Student: The target is a HigA family antitoxin from Pseudomonadota: MRTITRNAGIRQHNPPHPGEVLAGLWMGPLGLTVTAVADALGVSRKTVSKIVNGGGAITPEMAMRLELAFGASAQSWLGHQSAYDLWQVEQERARLAKQVQRIPQAA

The starting binder is a nanobody, numbered sequentially along its chain: EVQLVESGGGLVQPGGSLRLSCAASGGTSIFRILGWFRQAPGKEREFVAAILVGYGDTAYADSVKGRFTISADNSKNTAYLQMNSLKPEDTAVYYCAKSSDGTYTDWGQGTLVTVSS

Co-folded model of the target and the binder:
């Protein structure tokens, strides 16, 4: 019987929420307020505030708005969101392992 | 408490190059977002470049885009600013700073860069 092993890649330890990236790489350096960012993105201040504070996720639509406003690709913003979400789930690995059965690989 | 120490400043002719370093010590040895700022005499401090350490995301001020490159080496707890095609307008004291939760709160002492004939 042959086992297929995927190279899972290396995940970053405790990656930042995309809101920390937005605040630290863009808002702080450019002196932008939550209000100014909300105006540029065409969304409410509450929406931006939730993202910056780590309570709101970057949706594909928001990722596109961020690309249009700042130039960093939508794929990059979604990548940060995915890395963050997966890290949260990684903390539950032991619990999930108890519920999930390995599928045997056929030769 | 993290301590940041800049080095690599000096006198250089226009068109020349310098590489600045920012070594981190104390506190946590890993920083997430590091930035370079500069302040010319009589001017307000201005943003130069920032990097999300470990991911490679960068941001640059328009005035330095294409000429300056920020990088980091986590194994050495050090970040770098490669400055090429230097102009007299780049003359300033350069500071590195570490961001926590999107706010730059830890600053180095600065290193002087002078670009002059």
């Amino acid at each position: 019987m042959r086992t297929i092993t995927r190279n899972a890649g290396i995940r970053q330890h405790n990656p930042p929420h995309p809101g920390e990236v937005l605040a630290g790489l863009w808002m702080g350096p450019l002196g932008l307020t939550v209000t100014a960012v909300a105006d540029a993105l065409g969304v409410s201040r509450k929406t931006v505030s939730k993202i910056v504070n780590g309570g709101g996720a970057i949706t594909p639509e928001m990722a596109m708005r961020l690309e249009l406003a700042f130039g960093a690709s939508a794929q990059s913003w979604l990548g940060h969101q995915s890395a963050y979400d997966l890290w949260q789930v990684e903390q539950e690995r032991a619990r999930l392992a108890k519920q999930v059965q390995r599928i045997p690989q056929a030769a | 408490e993290v301590q940041l120490v800049e080095s690599g400043g000096g006198l250089v002719q226009p068109g020349g190059s310098l590489r600045l370093s920012c070594a981190a010590s104390g506190g946590t040895s890993i920083f997430r977002i590091l930035g370079w700022f500069r302040q010319a005499p009589g001017k307000e401090r201005e943003f130069v470049a920032a990097i999300l350490v470990g991911y490679g995301d960068t941001a640059y001020a328009d005035s330095v885009k294409g000429r300056f490159t920020i990088s980091a080496d986590n194994s050495k707890n050090t970040a770098y600013l490669q400055m090429n095609s230097l102009k007299p307008e780049d003359t300033a004291v350069y500071y590195c700073a570490k961001s926590s939760d999107g706010t730059y709160t830890d600053w180095g002492q600065g290193t002087l860069v002078t670009v002059s004939s």

Where do they meet?

Tutor: The site centres on the target's helical stretch from Gly19 to Leu30, the loop residues before it, and patches around Val52 and His80. All three CDR loops and framework Phe47 contribute. Every structure and outcome here is a computational prediction, not a measurement.

Student: What does D101W do? The binder's Asp101, in CDR3, sits close to the target's Glu20.

Tutor: It is predicted to bind far better and becomes the best design so far. Trp101 packs against the target's His17, Gly19, Glu20, Val52, Asn53 and Gly54. The mutation probably both relieves repulsion between negative charges and covers that patch with a broad ring.

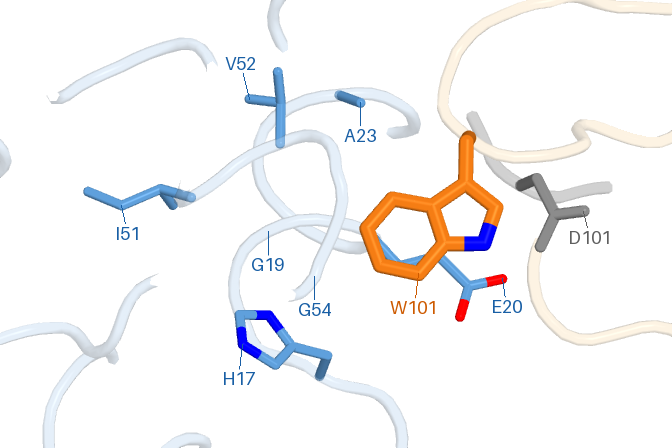
D101W near target His17, Glu20 and Val52, with the old side chain gray, the new one orange and target residues blue. Dashes in these pictures mark polar contacts in a single prediction; only those that persist from model to model count as bonds in the text.

Student: Building on that, what about L52N with T58I in CDR2? Leu52 rests on target Pro16, and Thr58 has no lasting contact.

Tutor: The modelled interaction gets much weaker. Asn52 still meets Pro16 and Ile58 makes no stable contact, while the binder's Tyr104 loses target Pro29. A polar amide may suit this nonpolar spot poorly, but either mutation could be responsible.

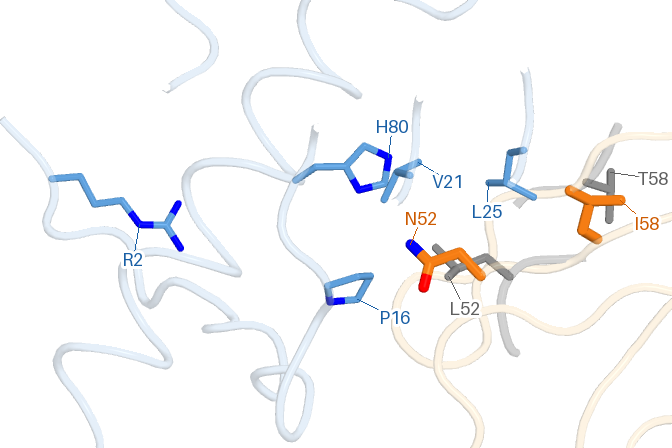
L52N and T58I, with target Pro16, Val21 and Leu25.

Student: And S99R? Ser99, in CDR3, only grazes target Gly24.

Tutor: That is expected to hurt badly. Arg99 packs against target Ala23 and Gly24, but Trp101 loses part of its patch and Tyr104 loses its hydrogen bond to the Gly24 backbone. The long side chain seems to displace its neighbours.

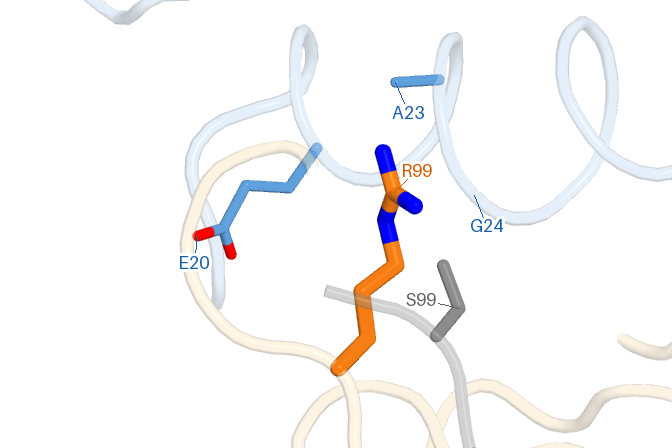
S99R beside target Glu20, Ala23 and Gly24.

Student: How does L34I fare? Leu34, in CDR1, has no consistent target contact.

Tutor: It is predicted to be neutral and is not kept. Ile34 also stays off the interface, which probably explains why a similar hydrophobic residue matters little.

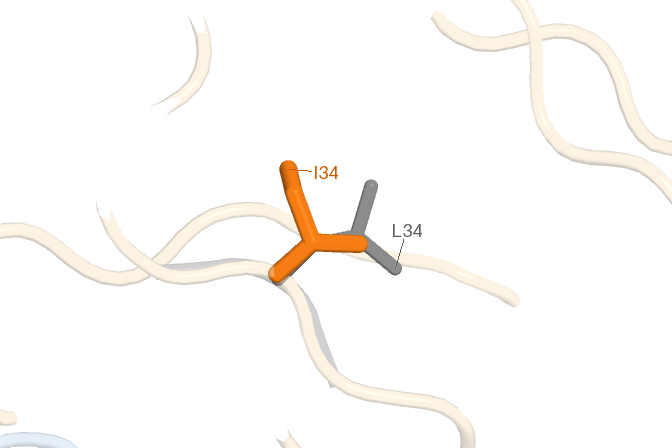
L34I, with no target residue near enough to draw.

Student: What about G102N? This CDR3 glycine brushes target Ala23, Gly24 and Gly28.

Tutor: The design is predicted to bind far worse. Asn102 finds no steady partner, and Tyr104 comes off target Pro29. Glycine may allow a close approach or a backbone turn that asparagine cannot.

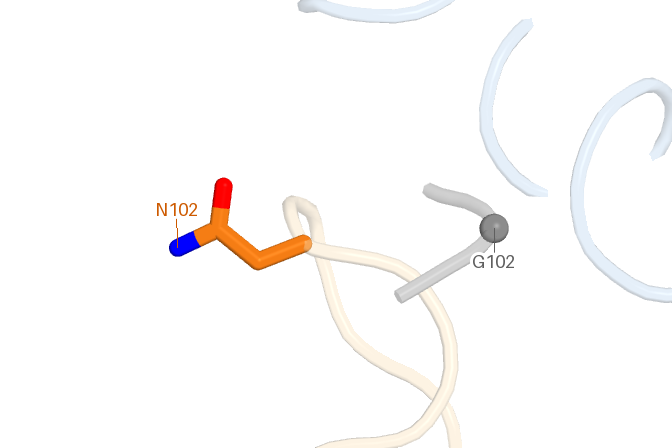
G102N, with the old binder laid onto the new pose and no target residue near enough to draw.

Student: And A59P? Ala59, in CDR2, lightly touches target Leu25.

Tutor: Predicted binding is essentially unchanged, so alanine stays. Pro59 packs against target Leu25 and Trp26, but the added contact brings no clear benefit.

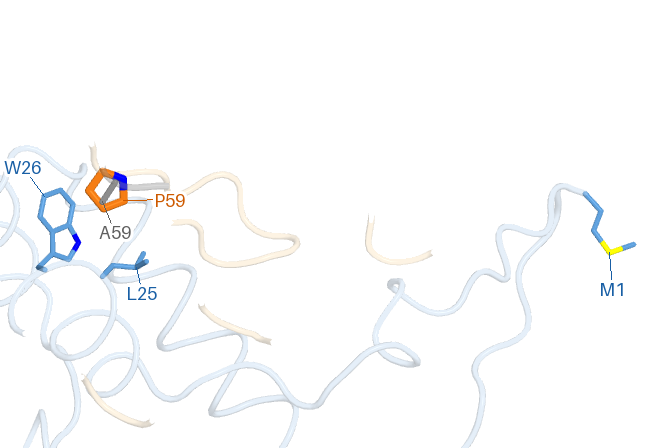
A59P with target Leu25 and Trp26.

Student: Suppose Y55G comes with W101H. Tyr55, in CDR2, lies on target Pro15 and Pro16, and Trp101 covers its patch around Glu20.

Tutor: The pair is predicted to be strongly deleterious. The binder shifts, with Gly55 only skimming target Gln12 and His101 only skimming Glu20. Losing both large rings probably removes much of the packing, though their shares cannot be separated.

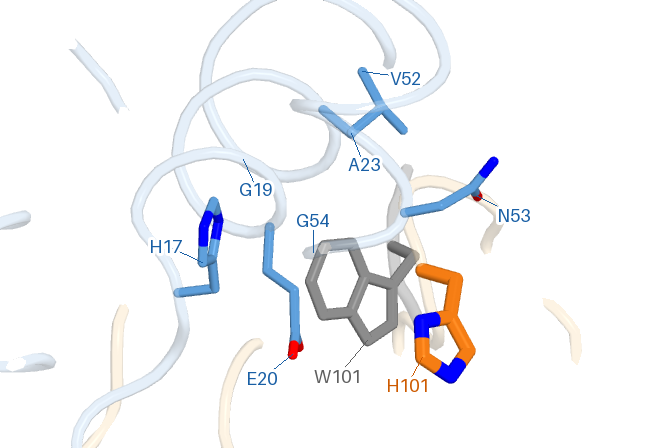
W101H near target His17, Glu20 and Val52.

Student: What does G102H do at the glycine beside target Ala23, Gly24 and Gly28?

Tutor: The modelled interaction weakens sharply. His102 reaches target Ala23, but the binder's Leu52 loses Pro16. Together with the asparagine result, this suggests the position tolerates added bulk poorly.

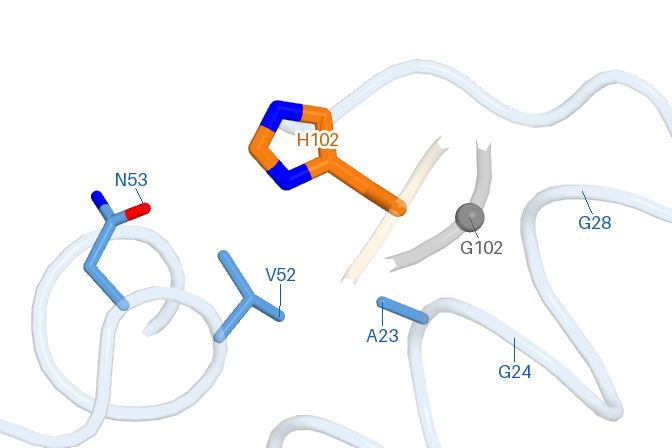
G102H with target Ala23, Gly24 and Gly28.

Student: How about F31I in CDR1 with G56S in CDR2? Neither old residue has a regular target contact.

Tutor: This design is predicted to bind better and is now the best design so far, so both carry forward. Neither new residue makes a steady contact, leaving the gain unexplained, and we cannot tell which mutation matters.

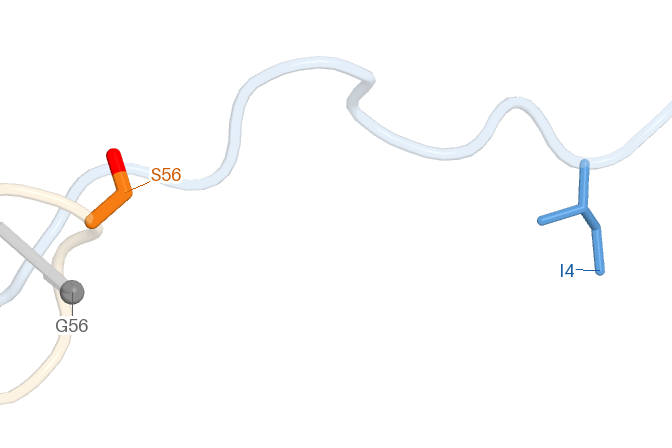
G56S near target Ile4.

Student: From there, what about L52G? Leu52 now packs against target Pro16 and Val21.

Tutor: It is expected to hurt considerably. Gly52 gives up both contacts and just grazes target Leu25. This single mutation suggests that leucine's hydrophobic packing matters.

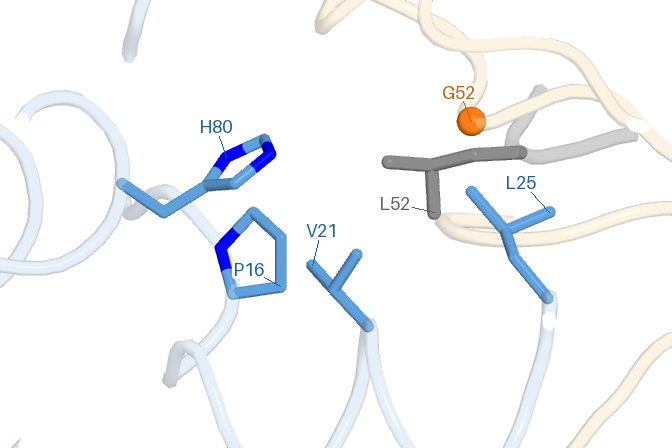
L52G with target Pro16, Val21 and Leu25.

Student: And I51Y with W101F? Ile51, in CDR2, scarcely touches target Leu25, while Trp101 spans the patch from His17 across to Val52.

Tutor: Predicted binding is much worse. Tyr51 remains marginal, and Phe101 keeps only target Glu20. A single ring may be too small to span the patch, although Tyr51 could share the blame.

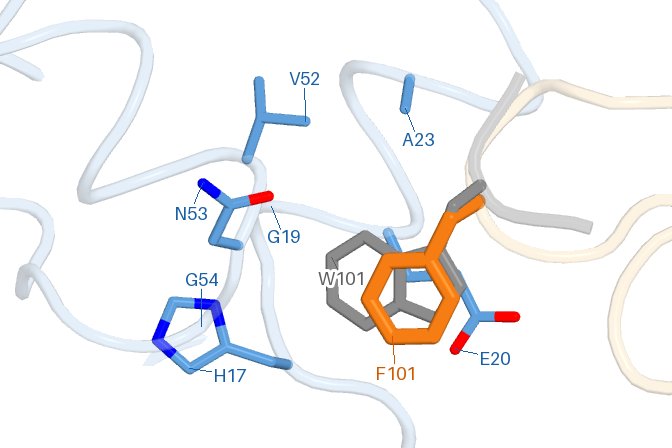
W101F near target His17, Glu20 and Val52.

Student: What happens with S99N? Ser99 is in faint contact with target Glu20 and Gly24.

Tutor: That is predicted to be highly deleterious. Asn99 touches them just as faintly, while Tyr104 loses both its hydrogen bond to target Gly24 and its packing on Pro29. Arginine broke that bond too, so a small residue here probably lets CDR3 seat properly.

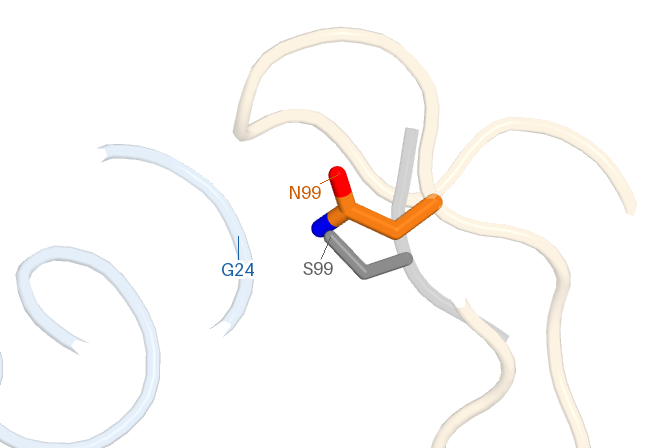
S99N beside target Gly24.

Student: What about R32Q with G54D? Arg32, in CDR1, hydrogen bonds to the target's Asn14 backbone, packs against Pro16 and forms a salt bridge with Glu20. The binder's Gly54, in CDR2, has no stable contact.

Tutor: The modelled interaction gets weaker. Gln32 keeps the hydrogen bond and packing but loses the salt bridge, and Asp54 brushes target His13. The pose shifts, costing the binder's Ile33 and Tyr55 some contacts. The lost charge pairing is a plausible cause, but Asp54 may contribute.

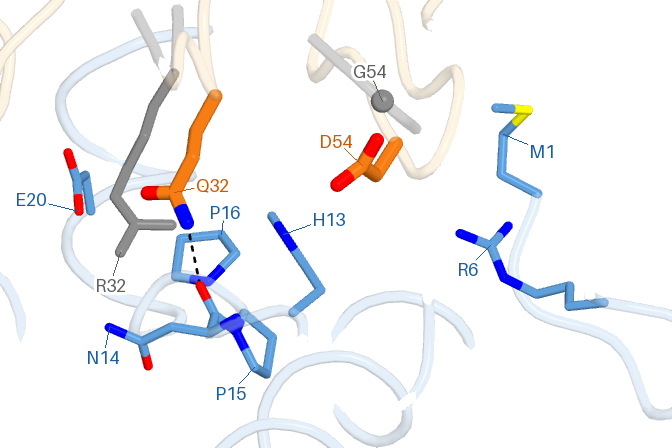
R32Q and G54D with target His13, Asn14, Pro16 and Glu20.

Student: And W101D, putting aspartate back where tryptophan lies against target Glu20 and its surroundings?

Tutor: It is predicted to bind far worse. Asp101 hardly touches Glu20 and loses the rest of the patch. With no accompanying mutation, this supports tryptophan's value in the current design too.

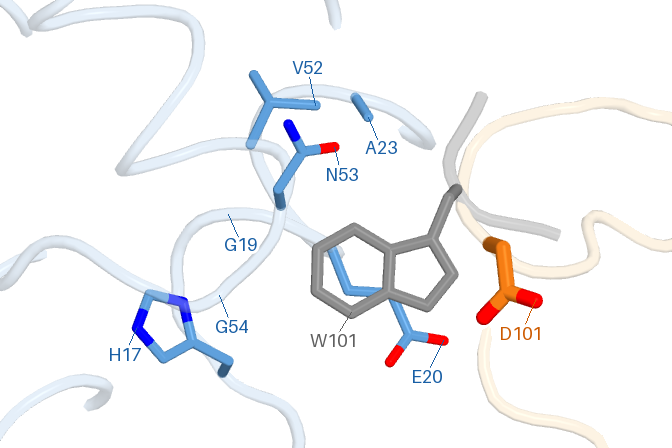
W101D near target His17, Glu20 and Val52.

Student: How does Y55K fare? Tyr55 currently packs against target Gln12, Pro16 and His80.

Tutor: It is expected to hurt. Lys55 retains only Gln12, and the binder's Leu52 slips off target Val21. A flexible, charged chain probably cannot replace a flat ring against proline and histidine.

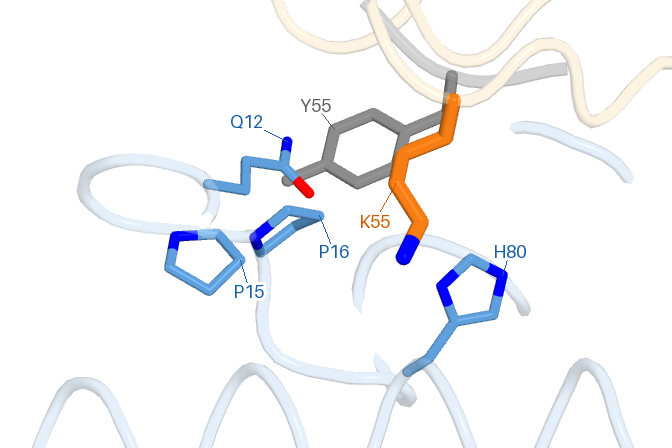
Y55K with target Gln12, Pro16 and His80.

Student: What about A59N? Ala59 now rests against target Leu25.

Tutor: That is predicted to be beneficial, giving a new best design so far. Asn59 packs against target Leu25 and Trp26 and hydrogen bonds to the Leu25 backbone, although the binder's Ile33 loses Glu20. Proline made similar packing without a gain in the earlier design, so the hydrogen bond may be the difference.

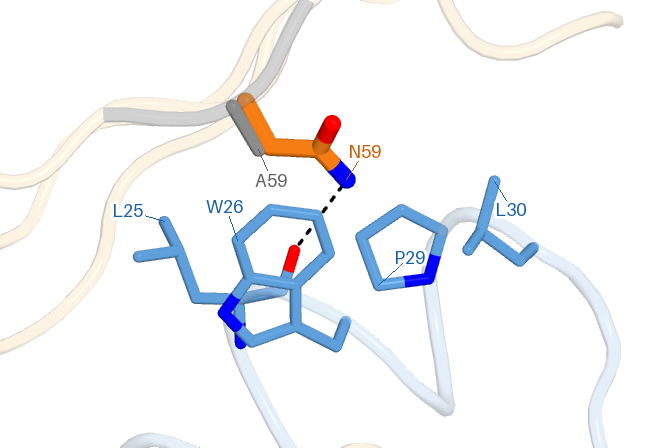
A59N with target Leu25, Trp26 and Pro29.

Student: With that in place, what does D57H do? Asp57, in CDR2, hydrogen bonds to target Ser76 and His80.

Tutor: The modelled interaction becomes far weaker. His57 keeps both hydrogen bonds and adds packing against His80, while Asn59 loses its packing on target Leu25. The contacts do not fully explain such a drop, but aspartate's charge or compactness may matter.

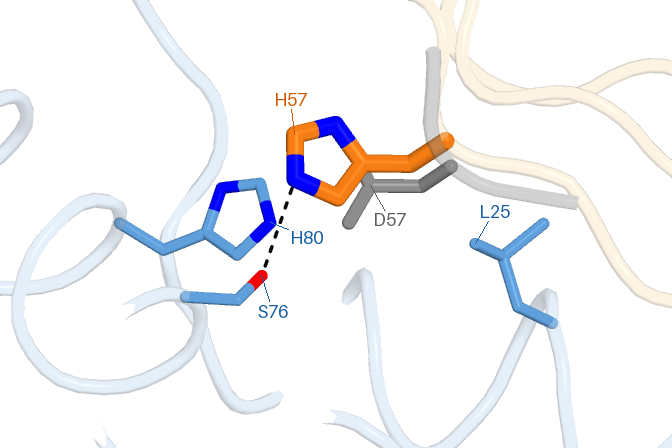
D57H with target Leu25, Ser76 and His80.

Student: Which design is best overall?

Tutor: The one carrying F31I, G56S, A59N and D101W, which is predicted to bind far better than the start: EVQLVESGGGLVQPGGSLRLSCAASGGTSIIRILGWFRQAPGKEREFVAAILVGYSDTNYADSVKGRFTISADNSKNTAYLQMNSLKPEDTAVYYCAKSSWGTYTDWGQGTLVTVSS

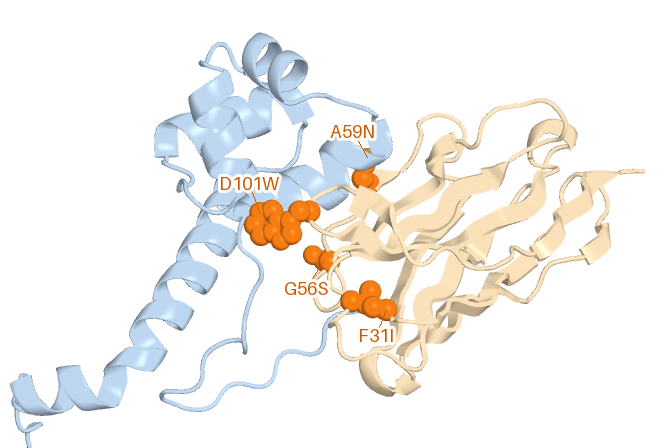
The final complex, with the target pale blue, the binder pale orange and side chains that differ from the start as orange spheres.

Student: So what does this target want from a binder?

Tutor: The predictions favor a broad ring, tryptophan, at binder position 101 over the target patch around Glu20 and Val52. Around target Pro16, they favor hydrophobic Leu52, aromatic Tyr55 and, less certainly, positive Arg32, which also pairs with Glu20. Compact polar side chains suit positions 57 and 59: aspartate for target Ser76 and His80, and asparagine for the Leu25 backbone.

The binder's Ile33, Phe47 and Tyr104 complete the interface along target Gly24, Leu25 and Pro29, though none is varied here. Ile31 and Ser56 are favored as a pair, for unclear reasons.

The predictions argue against a negative charge at binder position 101, enlarging Ser99 or Gly102, stripping the packing from positions 52 and 55, and histidine at 57. A new contact is not expected to help merely by being there, especially if it unseats neighbouring ones.